The target is the cell division protein SepF from the TACK group of archaea, possibly just one domain of it.

Target sequence: MRSESQKALYYVTSYSIKTEEDVRKVKEDVRNNFIVILRITPLLERGREITIKVINQIYEYVVSMGGDMARLGEDRIVLTPPGVRIWRDMGT

Starting binder sequence: NLKIPYYLIFGMENGKPNVSYAKIEIKNPTEEEKKLLEEAIEKAKELAKKGEKGEYKVESPNLKIDFVGSKEAMKIILKKLEKIKKKVNQ

A model of the two together, with the target as the first chain:
């Protein structure tokens, strides 16, 4: 019998990311079953190298724990914990 | 309809997640800057054809192109550059 003790299993939060220091909070939120919507414009404005470094760290972590990650519009990305998949429809 | 000149491309390389990056910001380019755009397109074509990851960067007053990524990302970047070229030449 599967347990249903965690009602409202996922929360959604949204905030901006600008520095490497922000990676810890992002990882913590995904680990705690948050769906995280990150505004990435502040990070992009800092340049290519820091953007790739920070987003790669997050991407590697999310994939390693079985979550999902995708762009959400032009300036955001969505991160999901395990058990939440992002539906990908062509052109939406 | 705000256009953001940055593109992130999420992919896999040798079974490992990787992120590729492109900045393509072009507004009223000069004829010399249009040549720079052609050079960026040729570089992306070369990398995509050879199946190599790589990078390219050029900055001028009306044209800023900066990309780096996997061979799969080069195909996507190339398509974006070619679409912009068509708009610039209209």

All structures and binding outcomes here are computed predictions; none has been measured.

## Design 1

The binder's Met12 grazes the target's Tyr59. Could swapping methionine 12 to phenylalanine boost binding?

Prediction: No, it likely reduces binding. The ring only brushes the target's Tyr59 and Val63, apparently too little to offset packing lost at the binder's Ile4 and Leu8.

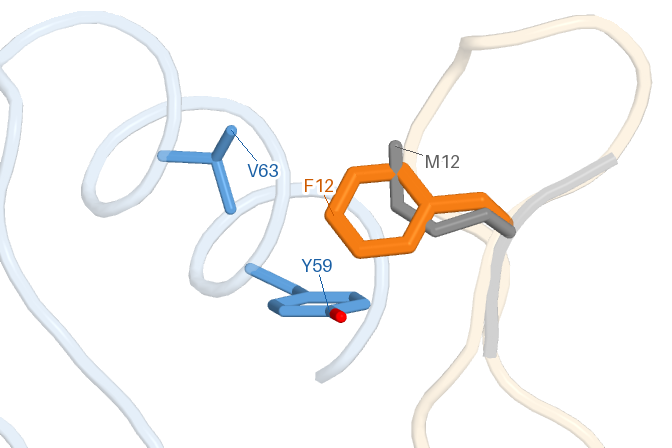
Methionine 12 (gray) to phenylalanine (orange), with the target's Tyr59 and Val63 (blue). Dashes in these pictures mark polar contacts in a single prediction; the discussion ignores those that don't recur across predictions.

## Design 2

The binder's Tyr6 packs against the target's Leu44, Tyr7 grazes Arg71, and Asp66 pairs with Arg48. Does swapping tyrosines 6 and 7 to glutamate and aspartate 66 to leucine lose affinity?

Prediction: Yes, much affinity is lost, and no reliable pose emerges. Removing two rings and a salt bridge together may be too much.

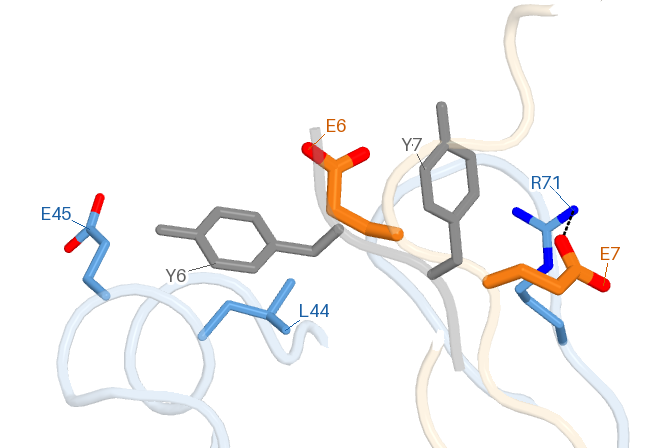
Tyrosines 6 and 7 to glutamate, with the target's Leu44, Glu45 and Arg71.

## Design 3

The binder's Ile4 rests against the target's Glu74 and Asp75, while Asn18 skims Asn56 and Tyr59. With isoleucine 4 to phenylalanine and asparagine 18 to aspartate, does the binder retain less affinity?

Prediction: No, it holds more and becomes the current lead. Phe4 additionally reaches the target's Leu44, and the binder's Tyr6 gains a backbone hydrogen bond to Arg71. Asp18 stays peripheral, so the ring's hydrophobic reach may matter more, though neither swap is tried alone.

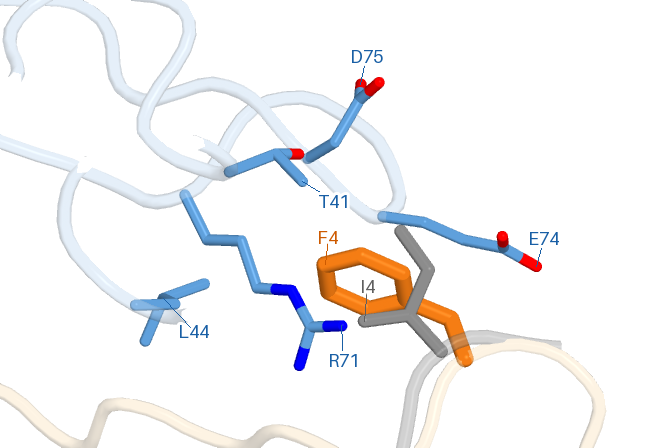
Isoleucine 4 to phenylalanine, with the target's Leu44, Glu74 and Asp75.

## Design 4

The binder's Tyr6 now touches the target's Leu44 and Arg71. Could tyrosine 6 to lysine boost binding?

Prediction: No, it likely reduces binding sharply. Lysine still meets Leu44, but the backbone bond disappears and the binder's Phe4 loses its packing. Tyrosine may help brace the neighboring loop.

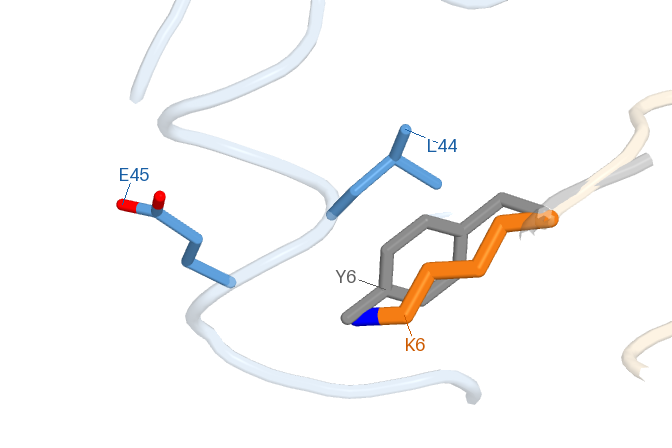
Tyrosine 6 to lysine, with the target's Leu44 and Glu45.

## Design 5

The binder's Phe4 lies against the target's Leu44, Glu74 and Asp75, and Tyr7 skims Arg71. Does swapping phenylalanine 4 to tyrosine and tyrosine 7 to phenylalanine lose affinity?

Prediction: Yes, a great deal. Tyr4 finds no stable contact, and Phe7 only brushes the target's Leu44 and Glu74. The hydroxyl at position 4 may fit poorly, but either swap could contribute.

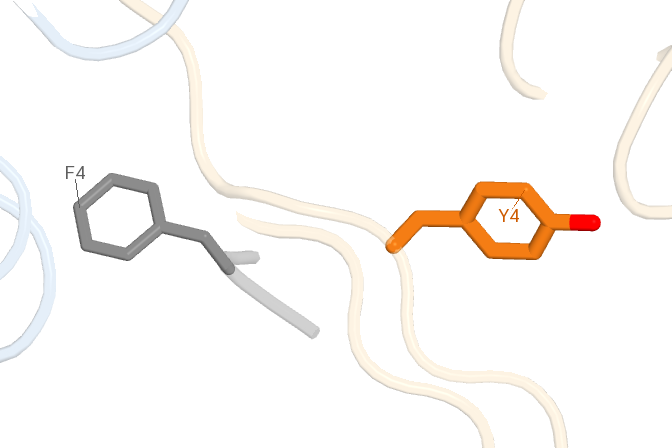
Phenylalanine 4 to tyrosine, with the old binder overlaid on the new pose.

## Design 6

The binder's Phe10 nestles among the target's Ile55, Tyr59, Met69, Ala70, Arg71 and Ile77, while Phe4 and Tyr6 share Leu44. With phenylalanine 4 to arginine, tyrosine 6 to phenylalanine and phenylalanine 10 to leucine, is less affinity retained than in the current lead?

Prediction: Yes, far less. Arg4 trades its packing for a backbone hydrogen bond to the target's Glu74, and Phe6 loses the bond to Arg71. Leu10 misses Ile55, Arg71 and Ile77, probably underfilling this largely hydrophobic pocket.

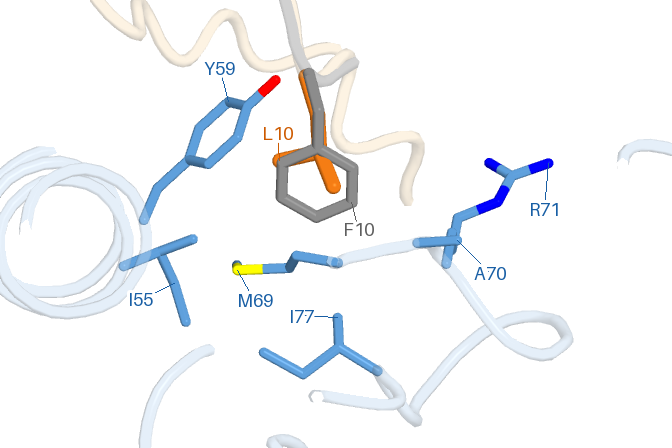
Phenylalanine 10 to leucine, with the target's Ile55, Tyr59, Met69 and Ile77.

## Design 7

The binder's Leu2 has no stable contact, Phe10 fills its pocket, and Asp18 skims the target's Asn56 and Tyr59. Could leucine 2 to serine, phenylalanine 10 to isoleucine and aspartate 18 to isoleucine boost binding?

Prediction: No, it likely reduces binding. Ser2 and Ile18 add no contacts. Ile10 misses the same target residues as leucine, again suggesting that the pocket prefers a larger, flat ring.

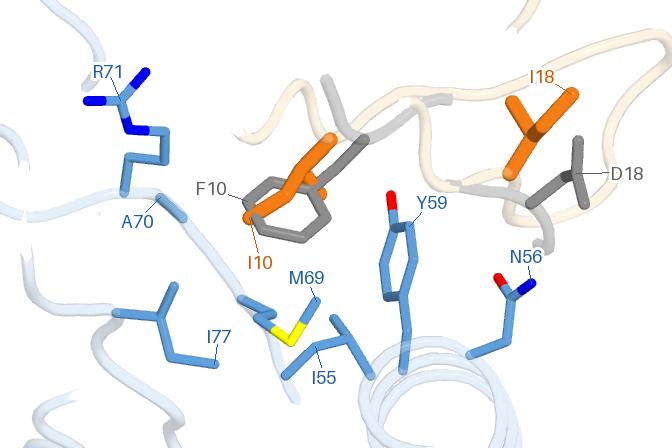
Phenylalanine 10 and aspartate 18 to isoleucine, with the target's Ile55, Asn56, Tyr59 and Ile77.

## Design 8

The binder's Pro17 packs against the target's Tyr59, Glu60 and Val63. Beside peripheral Asp18, its Val19 touches the target's Ile52, Ile55 and Asn56. Does swapping proline 17 to glycine, aspartate 18 to isoleucine and valine 19 to alanine lose affinity?

Prediction: Yes, heavily. All three form backbone hydrogen bonds to the target's Asn56, but proline's packing vanishes and Ala19 packs only against Ile55. Those bonds apparently cannot replace the nonpolar contact.

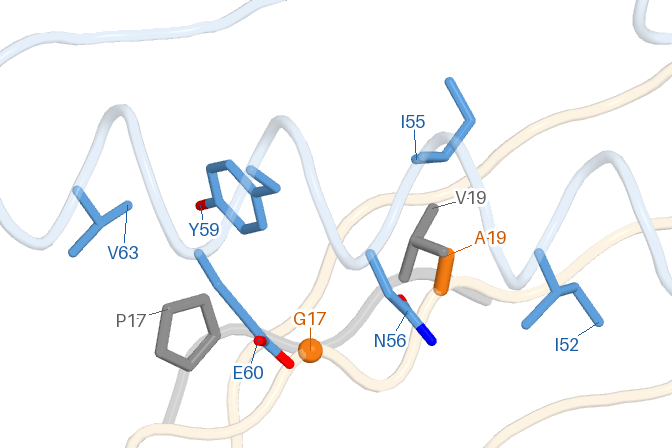
Proline 17 to glycine and valine 19 to alanine, with the target's Ile52, Ile55, Asn56 and Tyr59.

## Design 9

The binder's Tyr21 leans on the target's Arg48 and Ile52, and Phe4 spans Leu44, Glu74 and Asp75. With phenylalanine 4 to methionine and tyrosine 21 to isoleucine, is less affinity retained?

Prediction: Yes, much less. Met4 makes no lasting contact, and Ile21 exchanges the target's Arg48 for Thr51. Flexible methionine may settle less readily than a ring, and isoleucine cannot stack against arginine as tyrosine can.

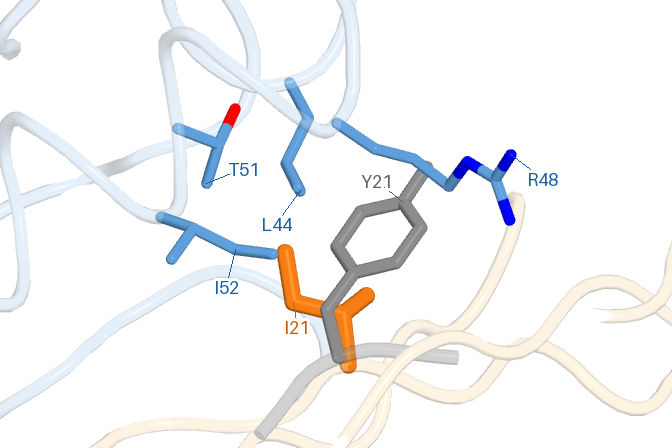
Tyrosine 21 to isoleucine, with the target's Arg48, Thr51 and Ile52.

## Design 10

The binder's Gly11 makes a backbone hydrogen bond to the target's Tyr59, while Asp18 and Val19 lie by Asn56. Could glycine 11 to tryptophan, aspartate 18 to isoleucine and valine 19 to asparagine boost binding?

Prediction: No, it likely weakens binding greatly. The binder shifts, Trp11 meets the target's Arg71 instead, and positions 4, 18 and 19 lose contact. Crowding at 11 or polarity at 19 could be responsible.

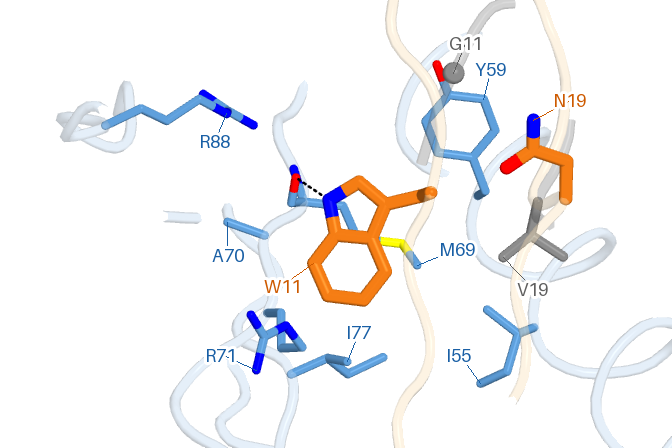
Glycine 11 to tryptophan and valine 19 to asparagine, with the target's Ile55, Tyr59 and Arg71.

## Design 11

The binder's Glu55 forms a salt bridge with the target's Arg48, Gly11 bonds to Tyr59, and Phe4 reaches Leu44. Does swapping phenylalanine 4 to arginine, glycine 11 to valine and glutamate 55 to aspartate lose affinity?

Prediction: Yes, severely. With no dependable pose, contacts cannot explain the loss, though this is another setback involving a side chain added at 11.

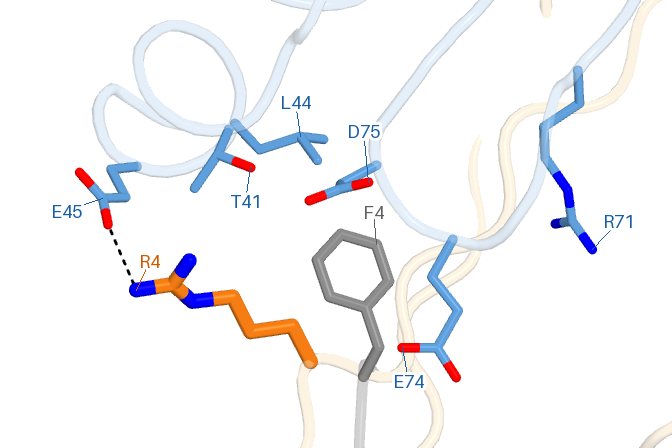
Phenylalanine 4 to arginine, with the target's Leu44, Glu74 and Asp75.

## Design 12

The binder's Tyr6 touches the target's Leu44 and Arg71, and Pro17 touches Tyr59, Glu60 and Val63. With tyrosine 6 to glutamate and proline 17 to serine, is less affinity retained?

Prediction: Yes, far less. Ser17 hydrogen bonds to the target's Asn56 but leaves Val63. Glu6 mirrors lysine, losing the Arg71 bond while the binder's Phe4 disengages, so either charge seems a poor substitute for tyrosine.

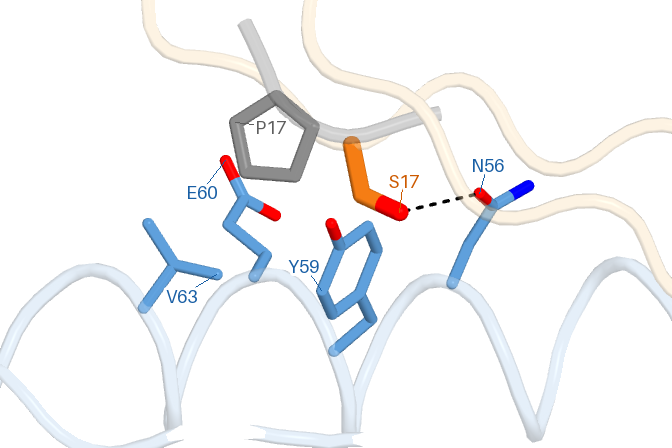
Proline 17 to serine, with the target's Asn56, Tyr59, Glu60 and Val63.

## Design 13

The binder's Pro17 sits against the target's helix at Tyr59, Glu60 and Val63. Could proline 17 to tyrosine boost binding?

Prediction: No, it likely reduces binding steeply. Tyrosine keeps Tyr59 and Val63 but loses Glu60. Since smaller replacements also appear in poor designs, proline's compact, rigid shape may be what counts.

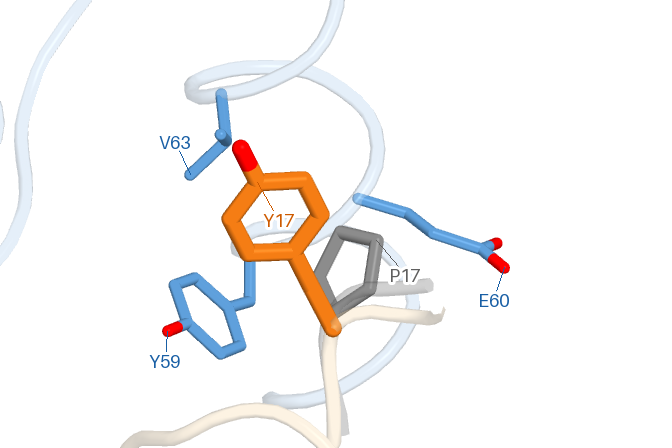
Proline 17 to tyrosine, with the target's Tyr59, Glu60 and Val63.

## Design 14

The binder's Val19 packs against the target's Ile52 and Ile55, and its backbone bonds to Asn56. Does valine 19 to leucine lose affinity?

Prediction: Yes, drastically, leaving no trustworthy pose. Alongside the alanine and asparagine results, this suggests a snug site suited to valine's size and strand-favoring branched shape.

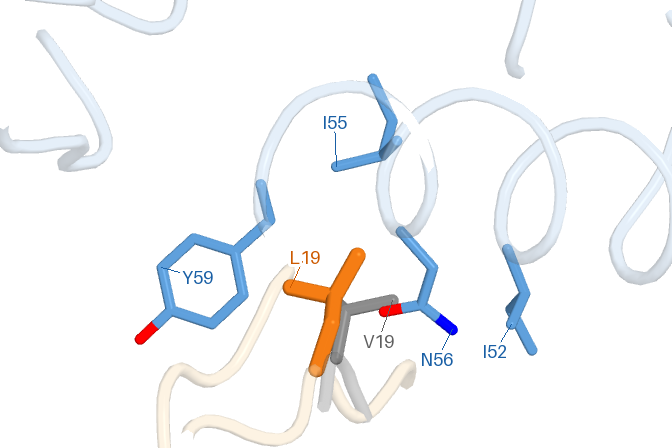
Valine 19 to leucine, with the target's Ile52, Ile55 and Asn56.

## Design 15

The binder's Lys3 sits in a loop without lasting target contact. With lysine 3 to proline, is less affinity retained?

Prediction: No, it holds more and becomes the current lead. Pro3 also stays clear of the target, while the binder's Asp18 gains a hydrogen bond to the target's Asn56. Proline may stiffen the loop carrying Phe4, though the contacts do not show this.

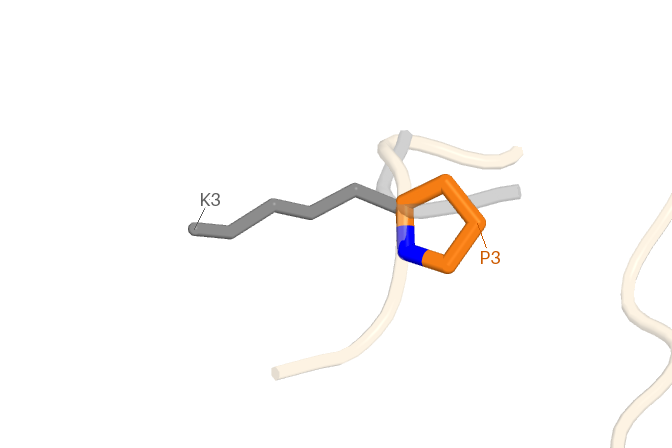
Lysine 3 to proline, with no target residue close enough to draw.

## Design 16

The binder's Tyr7 grazes the target's Arg71, Met12 grazes Tyr59, and Asp18 bonds to Asn56. Could tyrosine 7 to phenylalanine, methionine 12 to phenylalanine and aspartate 18 to arginine boost binding?

Prediction: Yes, it likely boosts binding, and all three are kept. Phe7 packs against the target's Arg71, and Arg18 forms a salt bridge with Glu60. These are plausible contributors, though neither is isolated. Phe12 remains marginal and was unfavorable alone in the starting binder.

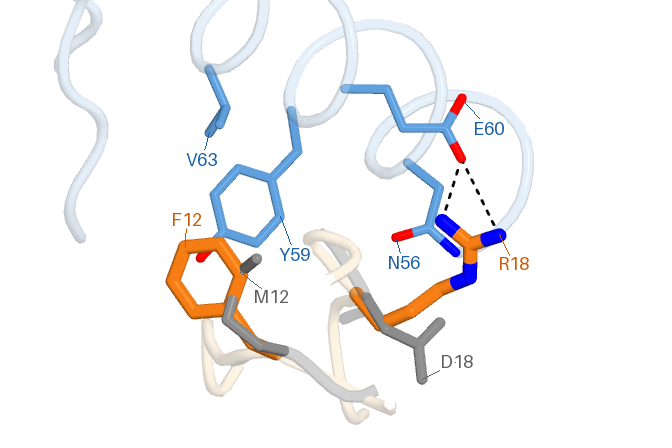
Aspartate 18 to arginine and methionine 12 to phenylalanine, with the target's Tyr59, Glu60 and Val63.

## What the predictions favor

Design 16 is the best overall, with a confidently modelled interface and far stronger predicted binding than the start. It carries Pro3, Phe4, Phe7, Phe12 and Arg18.

Final binder sequence: NLPFPYFLIFGFENGKPRVSYAKIEIKNPTEEEKKLLEEAIEKAKELAKKGEKGEYKVESPNLKIDFVGSKEAMKIILKKLEKIKKKVNQ

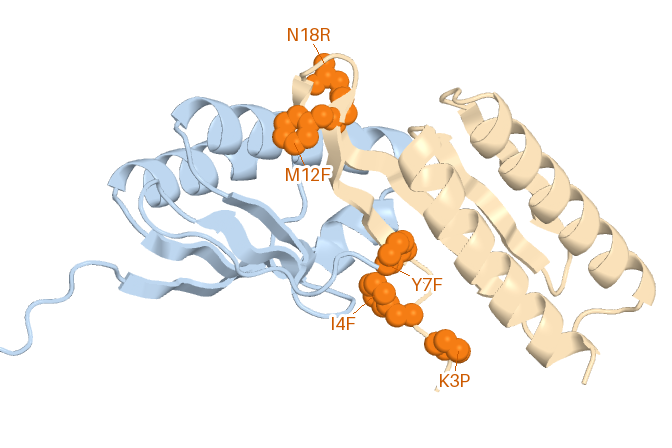
The final complex, with the target pale blue, the binder pale orange and changed side chains as orange spheres.

The predictions favor two binder strands laying closely fitted, mostly nonpolar side chains against SepF. On the first, Phe10 fills the pocket around the target's Ile55, Tyr59 and Ile77, with Leu8 nearby and Gly11 bonding to Tyr59. Tyr6 and the loop's Phe4 cover the target's Leu44, and Phe7 meets Arg71. On the second, rigid Pro17 and compact Val19 fit the target's helix, while Tyr21 lies against its Arg48 and Ile52.

Complementary charges complete the modelled interface: the binder's Glu55 and Asp66 pair with the target's Arg48, and Arg18 pairs with Glu60. Proline is favored at binder position 3. The predictions argue against charge at 6 and against replacing Pro17 or Val19. Less certainly, because those swaps came with others, they discourage replacing Phe4 or Tyr21, shrinking Phe10 and adding bulk at 11.